User: The target is the chaperone NapD from Colwelliaceae.

Target sequence: MTSETTKQAEFHVASFVAQITPTCEDEFKDLITAIPGAEVHAISETGKIVFTIEATQQYIIGNYIDTIKSNTGLLTLAPVYHQYITEE

Starting minibinder sequence: DSEIIAVHAGNSDADIERFGDELRRHAPELARDFRDFVRRYRGRGYTVVAFLRRRREADGRLIMFLIIFATPPGDDARDALLQRLAPYRQ

Folding the sequences together gives this model.
């Protein structure tokens, strides 16, 4: 008997709203766009960047977030909710 | 190739129920989690934007996932997100 037939750890998505120092917006957009599985969804006039990161494991997302947090242009970073399912 | 197949941007009970019905056609747990999320953040004065995405894998399988953003009142990140999603709200 198997406890699970599908490994949900194969797809992880996290979503975020980052507040960026205005002079660093282009740099942050480039940083996030370079992350495999990342997508910028919106950039506000007040320097907020709405983005997601997709990965096959949660720790991969965590590692990318640590890199983003080390950037001095980041003022705040707030994760928001996400969930996925696999259809077969 | 990934596509957005449903978008939620309203705060009325009817809007919430309509999107929840859409999610339930795919998985009841998504609908429950969406309604719980909205009730949690709407009570705090936040607005909620959600979208359901579908992505084809190389082998033809479809992966569906629900993304939910909650923003405080007056946050221009919400307006910017809604502008980006406007073409998909059909």

All structures and binding effects discussed here are computed predictions, not laboratory measurements.

Does the binder swap Phe65→Gln raise, lower or preserve binding?

Advisor: It raises predicted binding greatly. In the binder's third strand, Phe65 lies against the target's Val13, Glu54 and Tyr84. Glutamine instead hydrogen-bonds to Glu54, suggesting that a polar partner suits this acidic residue better than a ring does. Binder Phe69 also gains contact with target His41, while binder Ala27 and Leu30 lose their hold around target Gln83 and Ile85. This mutant becomes the current lead.

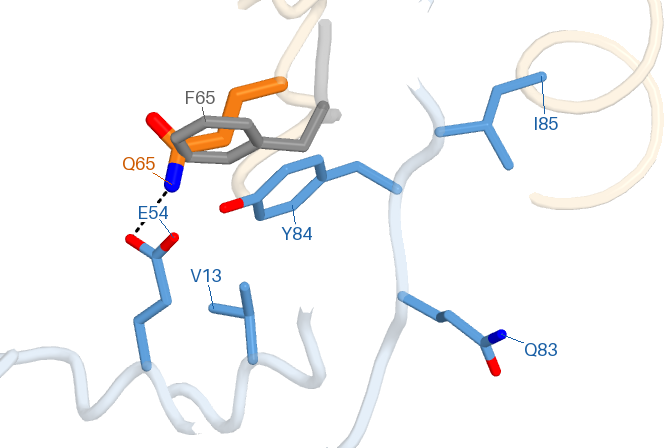
Phe65→Gln, with the old side chain gray, the new one orange, and target residues including Val13, Glu54 and Tyr84 blue. In every panel, a dashed line is a polar contact in that particular model; some don't hold up in repeat predictions, and the text doesn't count them.

User: Is Glu57→Thr an upgrade or a downgrade on that lead?

Advisor: Neither; the prediction is a sideways move. Glu57, in the binder's second strand, only grazes target Phe11. Threonine sits more closely against the ring, but without a clear benefit, so the lead is unchanged.

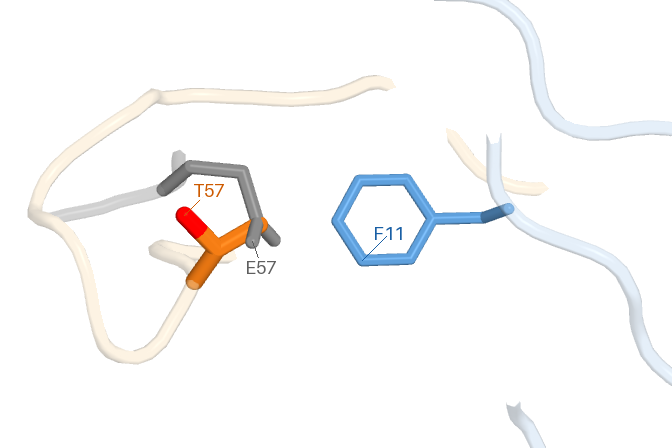
Glu57→Thr beside target Phe11.

User: How does Ala77→Gln rate: helps, hurts or neutral?

Advisor: It is predicted to hurt badly. Ala77, in the binder's third helix, rests against target Lys48. With glutamine, no reliable bound arrangement emerges, possibly because there is room here only for a small side chain. Alanine stays.

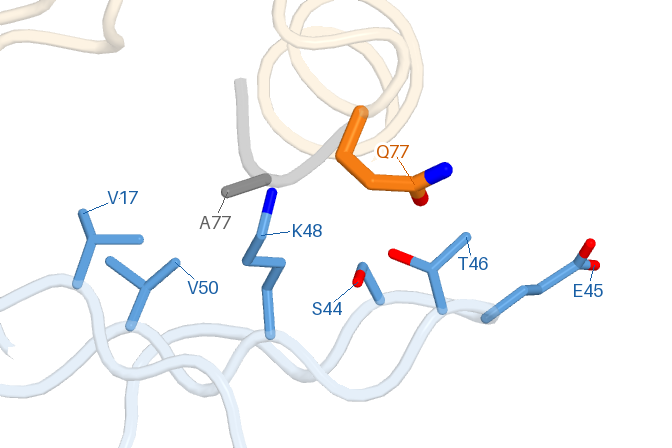
Ala77→Gln laid onto the earlier design's pose, near target residues including Ser44, Lys48 and Val50.

User: What is the expected outcome of His26→Arg?

Advisor: Binding is expected to stay about the same. His26, in the binder's first helix, has no consistent contact with the target. The longer arginine just brushes target Ile85 and Glu87, apparently too lightly to matter, and is not kept.

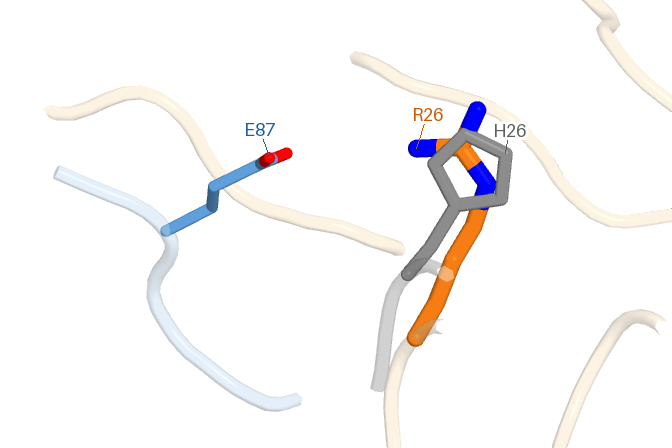
His26→Arg near target Glu87.

User: What do Glu57→Phe and Ile68→Thr do together?

Advisor: They impair predicted binding. Binder Phe57 leans on target Phe11, which glutamate hardly reaches. In the binder's third strand, position 68 trades a backbone hydrogen bond with target Ser15 for bonds to the backbone of target Tyr81, and its neighbour Ile67 loses target Thr52. New contacts near the target's tail evidently do not compensate. The strand may be seated less well, but neither swap can be blamed alone. Both are dropped.

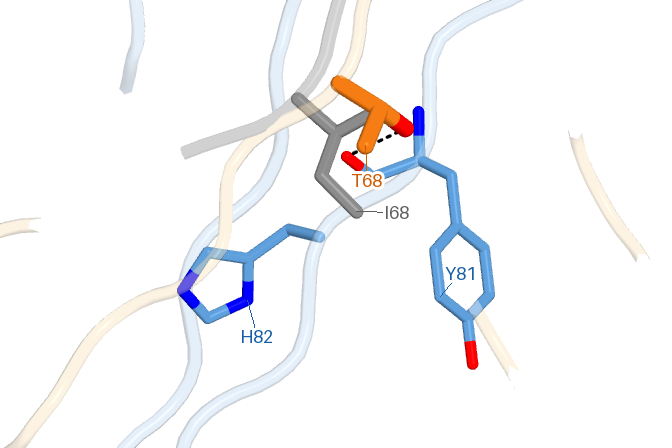
Ile68→Thr beside target Tyr81 and His82.

User: Does Phe37→Gln raise, lower or preserve binding?

Advisor: It raises modelled binding by a wide margin. Phe37, in the binder's second helix, touches target Val80, whereas glutamine lies against target Tyr81. Binder Tyr41 now meets Val80 and hydrogen-bonds to its backbone, and binder Met64 gains a backbone hydrogen bond to target Gln83, though binder Leu81 loses target Val50. Removing the bulky ring may let the helix settle more favorably. This mutant is now the current lead.

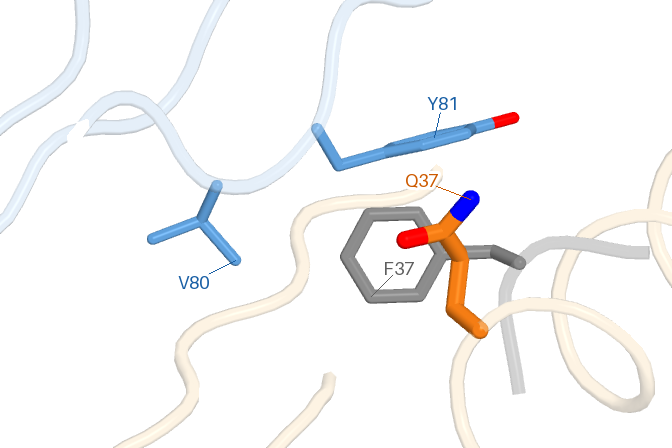
Phe37→Gln beside target Val80 and Tyr81.

User: Does Phe69→Gln help, hurt or make no difference?

Advisor: It hurts severely in the prediction. From the binder's third strand, Phe69 reaches across target Ser15, His41, Val50 and Phe51. The glutamine mutant cannot be placed on the target with confidence, suggesting that the broad, nonpolar ring is an anchor. The lead keeps it.

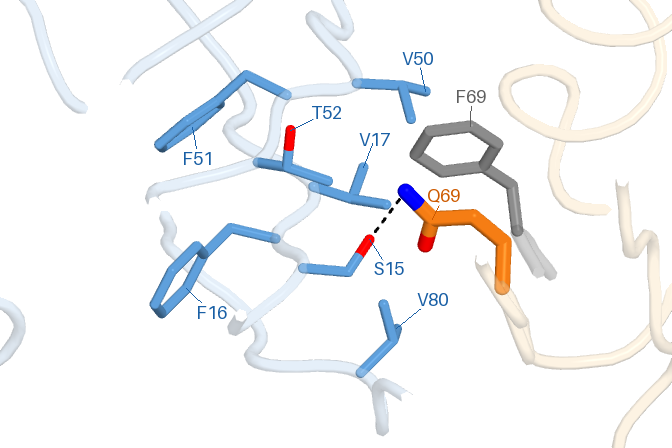
Phe69→Gln among target residues including Ser15, Val50 and Phe51.

User: What should be expected from Phe69→Met with Arg84→Met?

Advisor: Much weaker binding is expected. Of the ring's partners, binder Met69 retains only target Val50. In the binder's third helix, Met84 still touches target His41 but cannot make arginine's hydrogen bond to its backbone. Some contacts along target Val80, Tyr81 and Gln83 also disappear. Either swap could be responsible, and neither is kept.

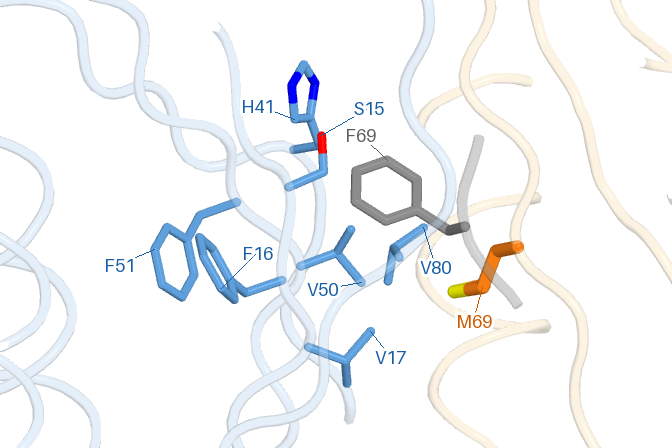
Phe69→Met among target residues including Ser15, His41, Val50 and Phe51.

User: What does Asp33→Arg do to binding?

Advisor: It sharply impairs computed binding. Asp33, in the binder's second helix, touches and hydrogen-bonds to target Tyr81. Arginine, longer and oppositely charged, goes to target Tyr84 instead, and binder Met64 and Leu66 lose their backbone hydrogen bonds to target Gln83. Despite gains at target Lys48, the short acidic side chain seems the better fit, and it stays.

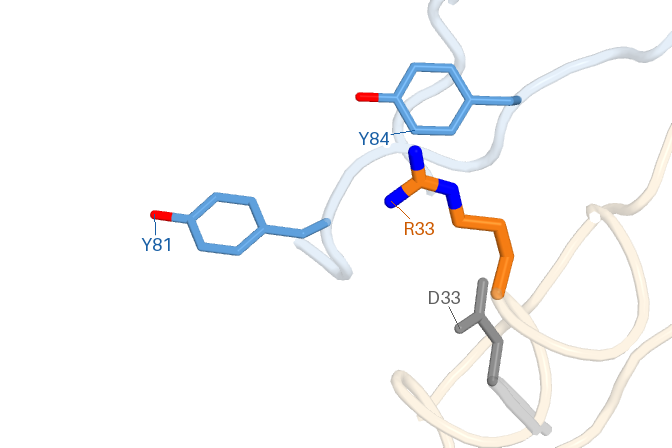
Asp33→Arg with target Tyr81 and Tyr84.

User: Is binding raised, lowered or preserved by Ile67→Gln?

Advisor: Predicted binding is lowered a great deal. Ile67, in the binder's third strand, nestles against target Val13 and Thr52, while glutamine only skims Thr52. Hydrogen bonds to target Val80 and Gln83 are lost too. Unlike nearby position 65, this spot appears to need nonpolar packing, and isoleucine remains.

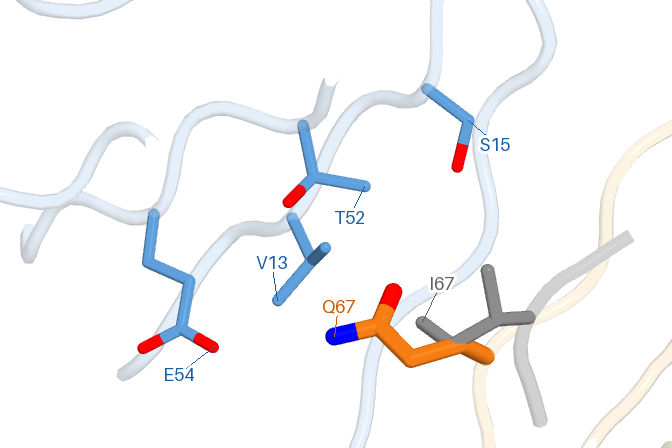
Ile67→Gln with target Val13, Ser15, Thr52 and Glu54.

User: Is the Tyr41→Phe mutant an upgrade or a downgrade?

Advisor: A predicted downgrade. Either ring reaches target Val80 from the binder's second helix, but phenylalanine lacks the hydroxyl that hydrogen-bonds to Val80's backbone. With no other contact changing, that bond is the likely difference. Tyrosine stays.

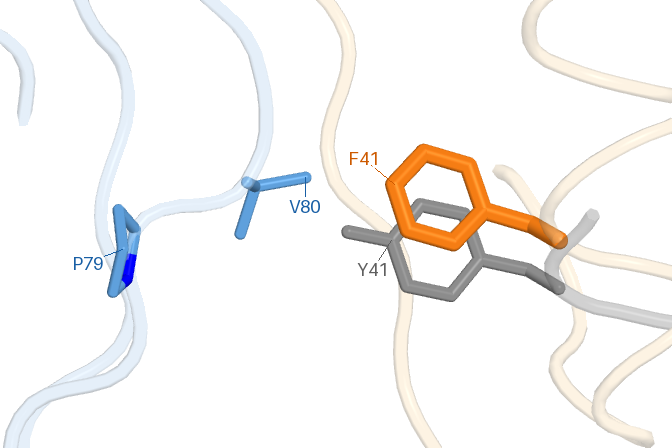
Tyr41→Phe beside target Pro79 and Val80.

User: How does Thr47→Val rate?

Advisor: Neutral, by the prediction. Neither side chain steadily engages the target from this part of the binder's second strand, which probably explains why exchanging a hydroxyl for a methyl matters little. The lead is unchanged.

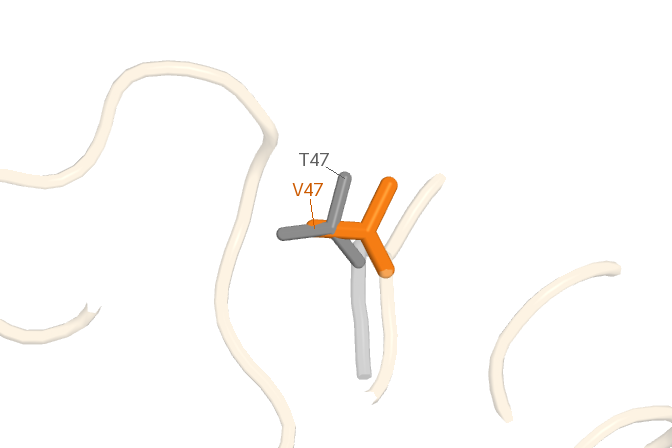
Thr47→Val, with no target residue close enough to be drawn.

User: What is the expected outcome of Ala70→Ser?

Advisor: Binding is expected to diminish. At this position in the binder's third strand, both residues make only glancing contact with target Val17 and Val80, so the contacts do not explain the loss. Alanine is retained.

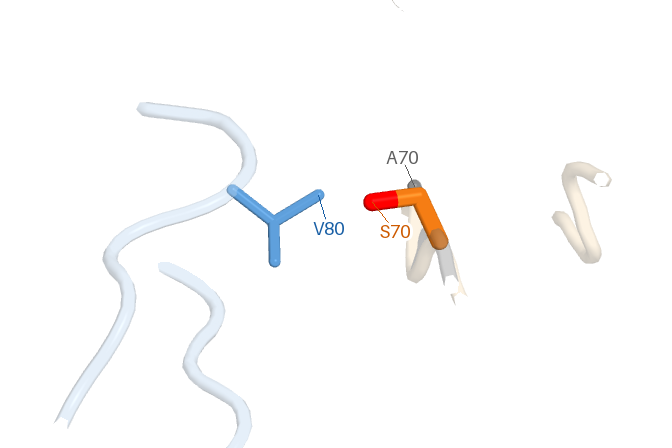
Ala70→Ser near target Val80.

User: What effect does Ala77→Asn have?

Advisor: It heavily impairs predicted binding. Alanine fits against target Lys48, but asparagine, like glutamine before it, leaves the binder without a dependable placement. Even the shorter amide may be too bulky or too polar here. The swap is dropped.

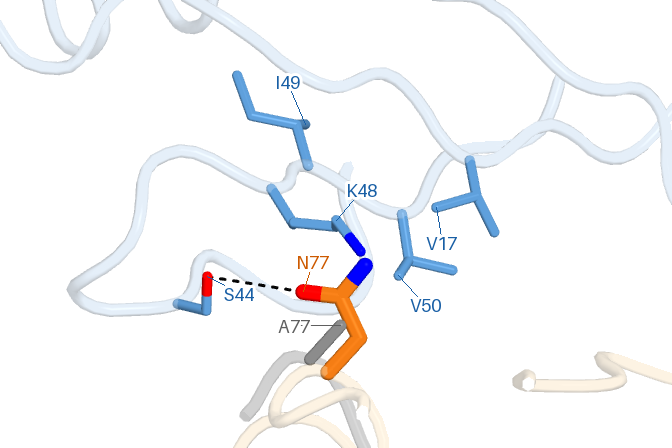
Ala77→Asn near target residues including Ser44, Lys48 and Val50.

User: Does Thr71→Phe raise, lower or preserve binding?

Advisor: It raises computed binding. Thr71, in the binder's third strand, has no lasting target contact, whereas phenylalanine reaches target Val50, plausibly extending the nonpolar patch formed by binder Phe69. Binder Asp75 gains packing against target Lys48, while binder Asp76 loses packing against target Ser44. This mutant takes over as the current lead.

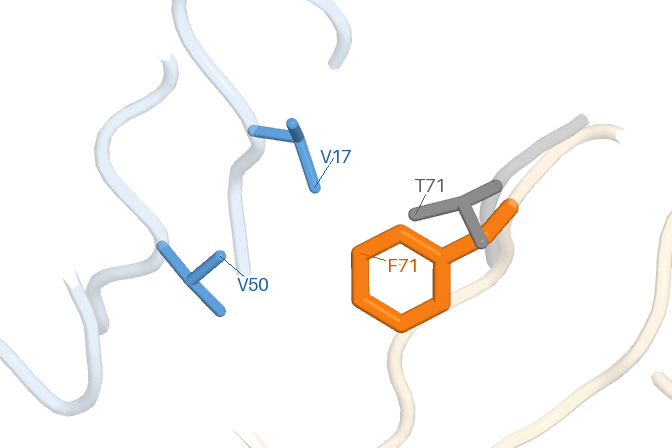
Thr71→Phe beside target Val17 and Val50.

User: Is Leu66→Phe a step up or down?

Advisor: A large step down in predicted binding. Leu66, in the binder's third strand, lies against target Tyr81 and makes a backbone hydrogen bond to target Gln83. With phenylalanine, both interactions move to target His82. Binder Asp33 loses Tyr81, and binder Tyr41 loses its packing with target Val80. The larger ring may push the second helix aside, outweighing gains elsewhere. Leucine stays.

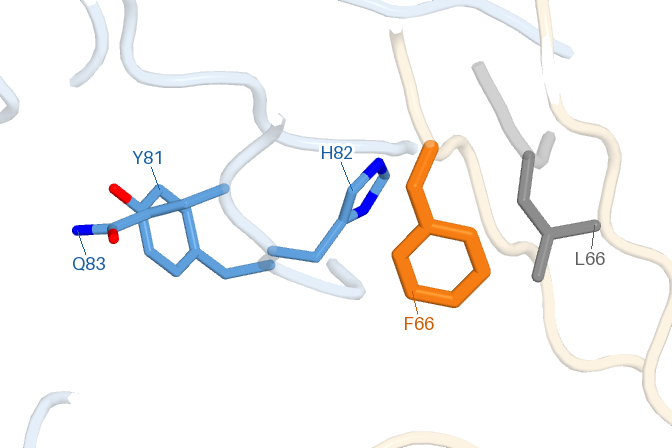
Leu66→Phe with target Tyr81, His82 and Gln83.

User: Do Glu57→Thr and Asp59→Ser together help, hurt or make no difference?

Advisor: They are predicted to help. Binder position 57 touches target Phe11 before and after, and position 59, in a loop, has no stable target contact either way. Farther off, binder Arg84 regains its packing and hydrogen bond with target His41. The local contacts do not explain the gain. Glu57→Thr alone is neutral in an earlier lead, but Asp59→Ser is never tried separately, so the credit belongs to the pair. Both are carried forward.

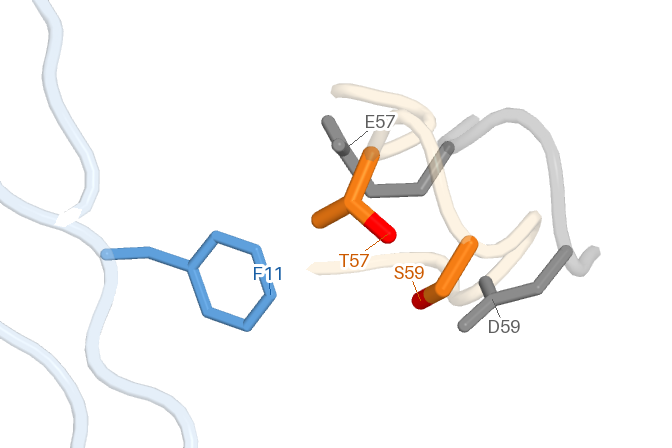
Glu57→Thr and Asp59→Ser, shown with target Phe11.

User: Which design is best overall?

Advisor: The one combining Phe37→Gln, Glu57→Thr, Asp59→Ser, Phe65→Gln and Thr71→Phe. It is predicted to bind far better than the starting design, with a confidently modelled interface.

Its sequence: DSEIIAVHAGNSDADIERFGDELRRHAPELARDFRDQVRRYRGRGYTVVAFLRRRRTASGRLIMQLIIFAFPPGDDARDALLQRLAPYRQ

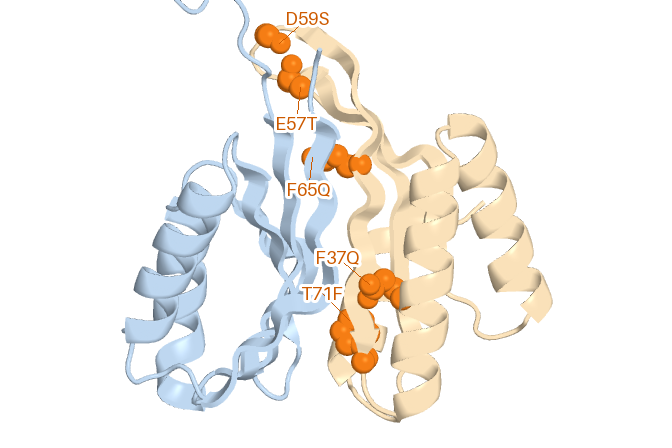
The whole final complex, with the target pale blue, the binder pale orange, and side chains that differ from the start as orange spheres.

User: What does this target want from a binder?

Advisor: The predictions favor an interface built around the binder's third strand, with backbone hydrogen bonds to target Ser15 and Gln83. Along that strand they favor nonpolar side chains of the right size: leucine at 66 against target Tyr81, isoleucine at 67 against target Val13 and Thr52, and phenylalanines at 69 and 71 around target Val50. Position 65 does better with a glutamine that can hydrogen-bond to target Glu54.

On the binder's second helix, they favor Asp33 and Gln37 facing target Tyr81, and tyrosine over phenylalanine at 41, although its hydrogen bond to target Val80 is not seen in the final design. On the third helix, they favor a small alanine at 77 beside target Lys48. Binder Arg84 holds target His41 in the best design, but its contribution is not isolated.

They disfavor amides at binder positions 67, 69 and 77, phenylalanine at 37, 65 and 66, arginine at 33 and serine at 70. Added nonpolar bulk is not a general advantage: it is predicted to pay at 71, where it makes a new contact, and to cost heavily at 66, where established contacts give way.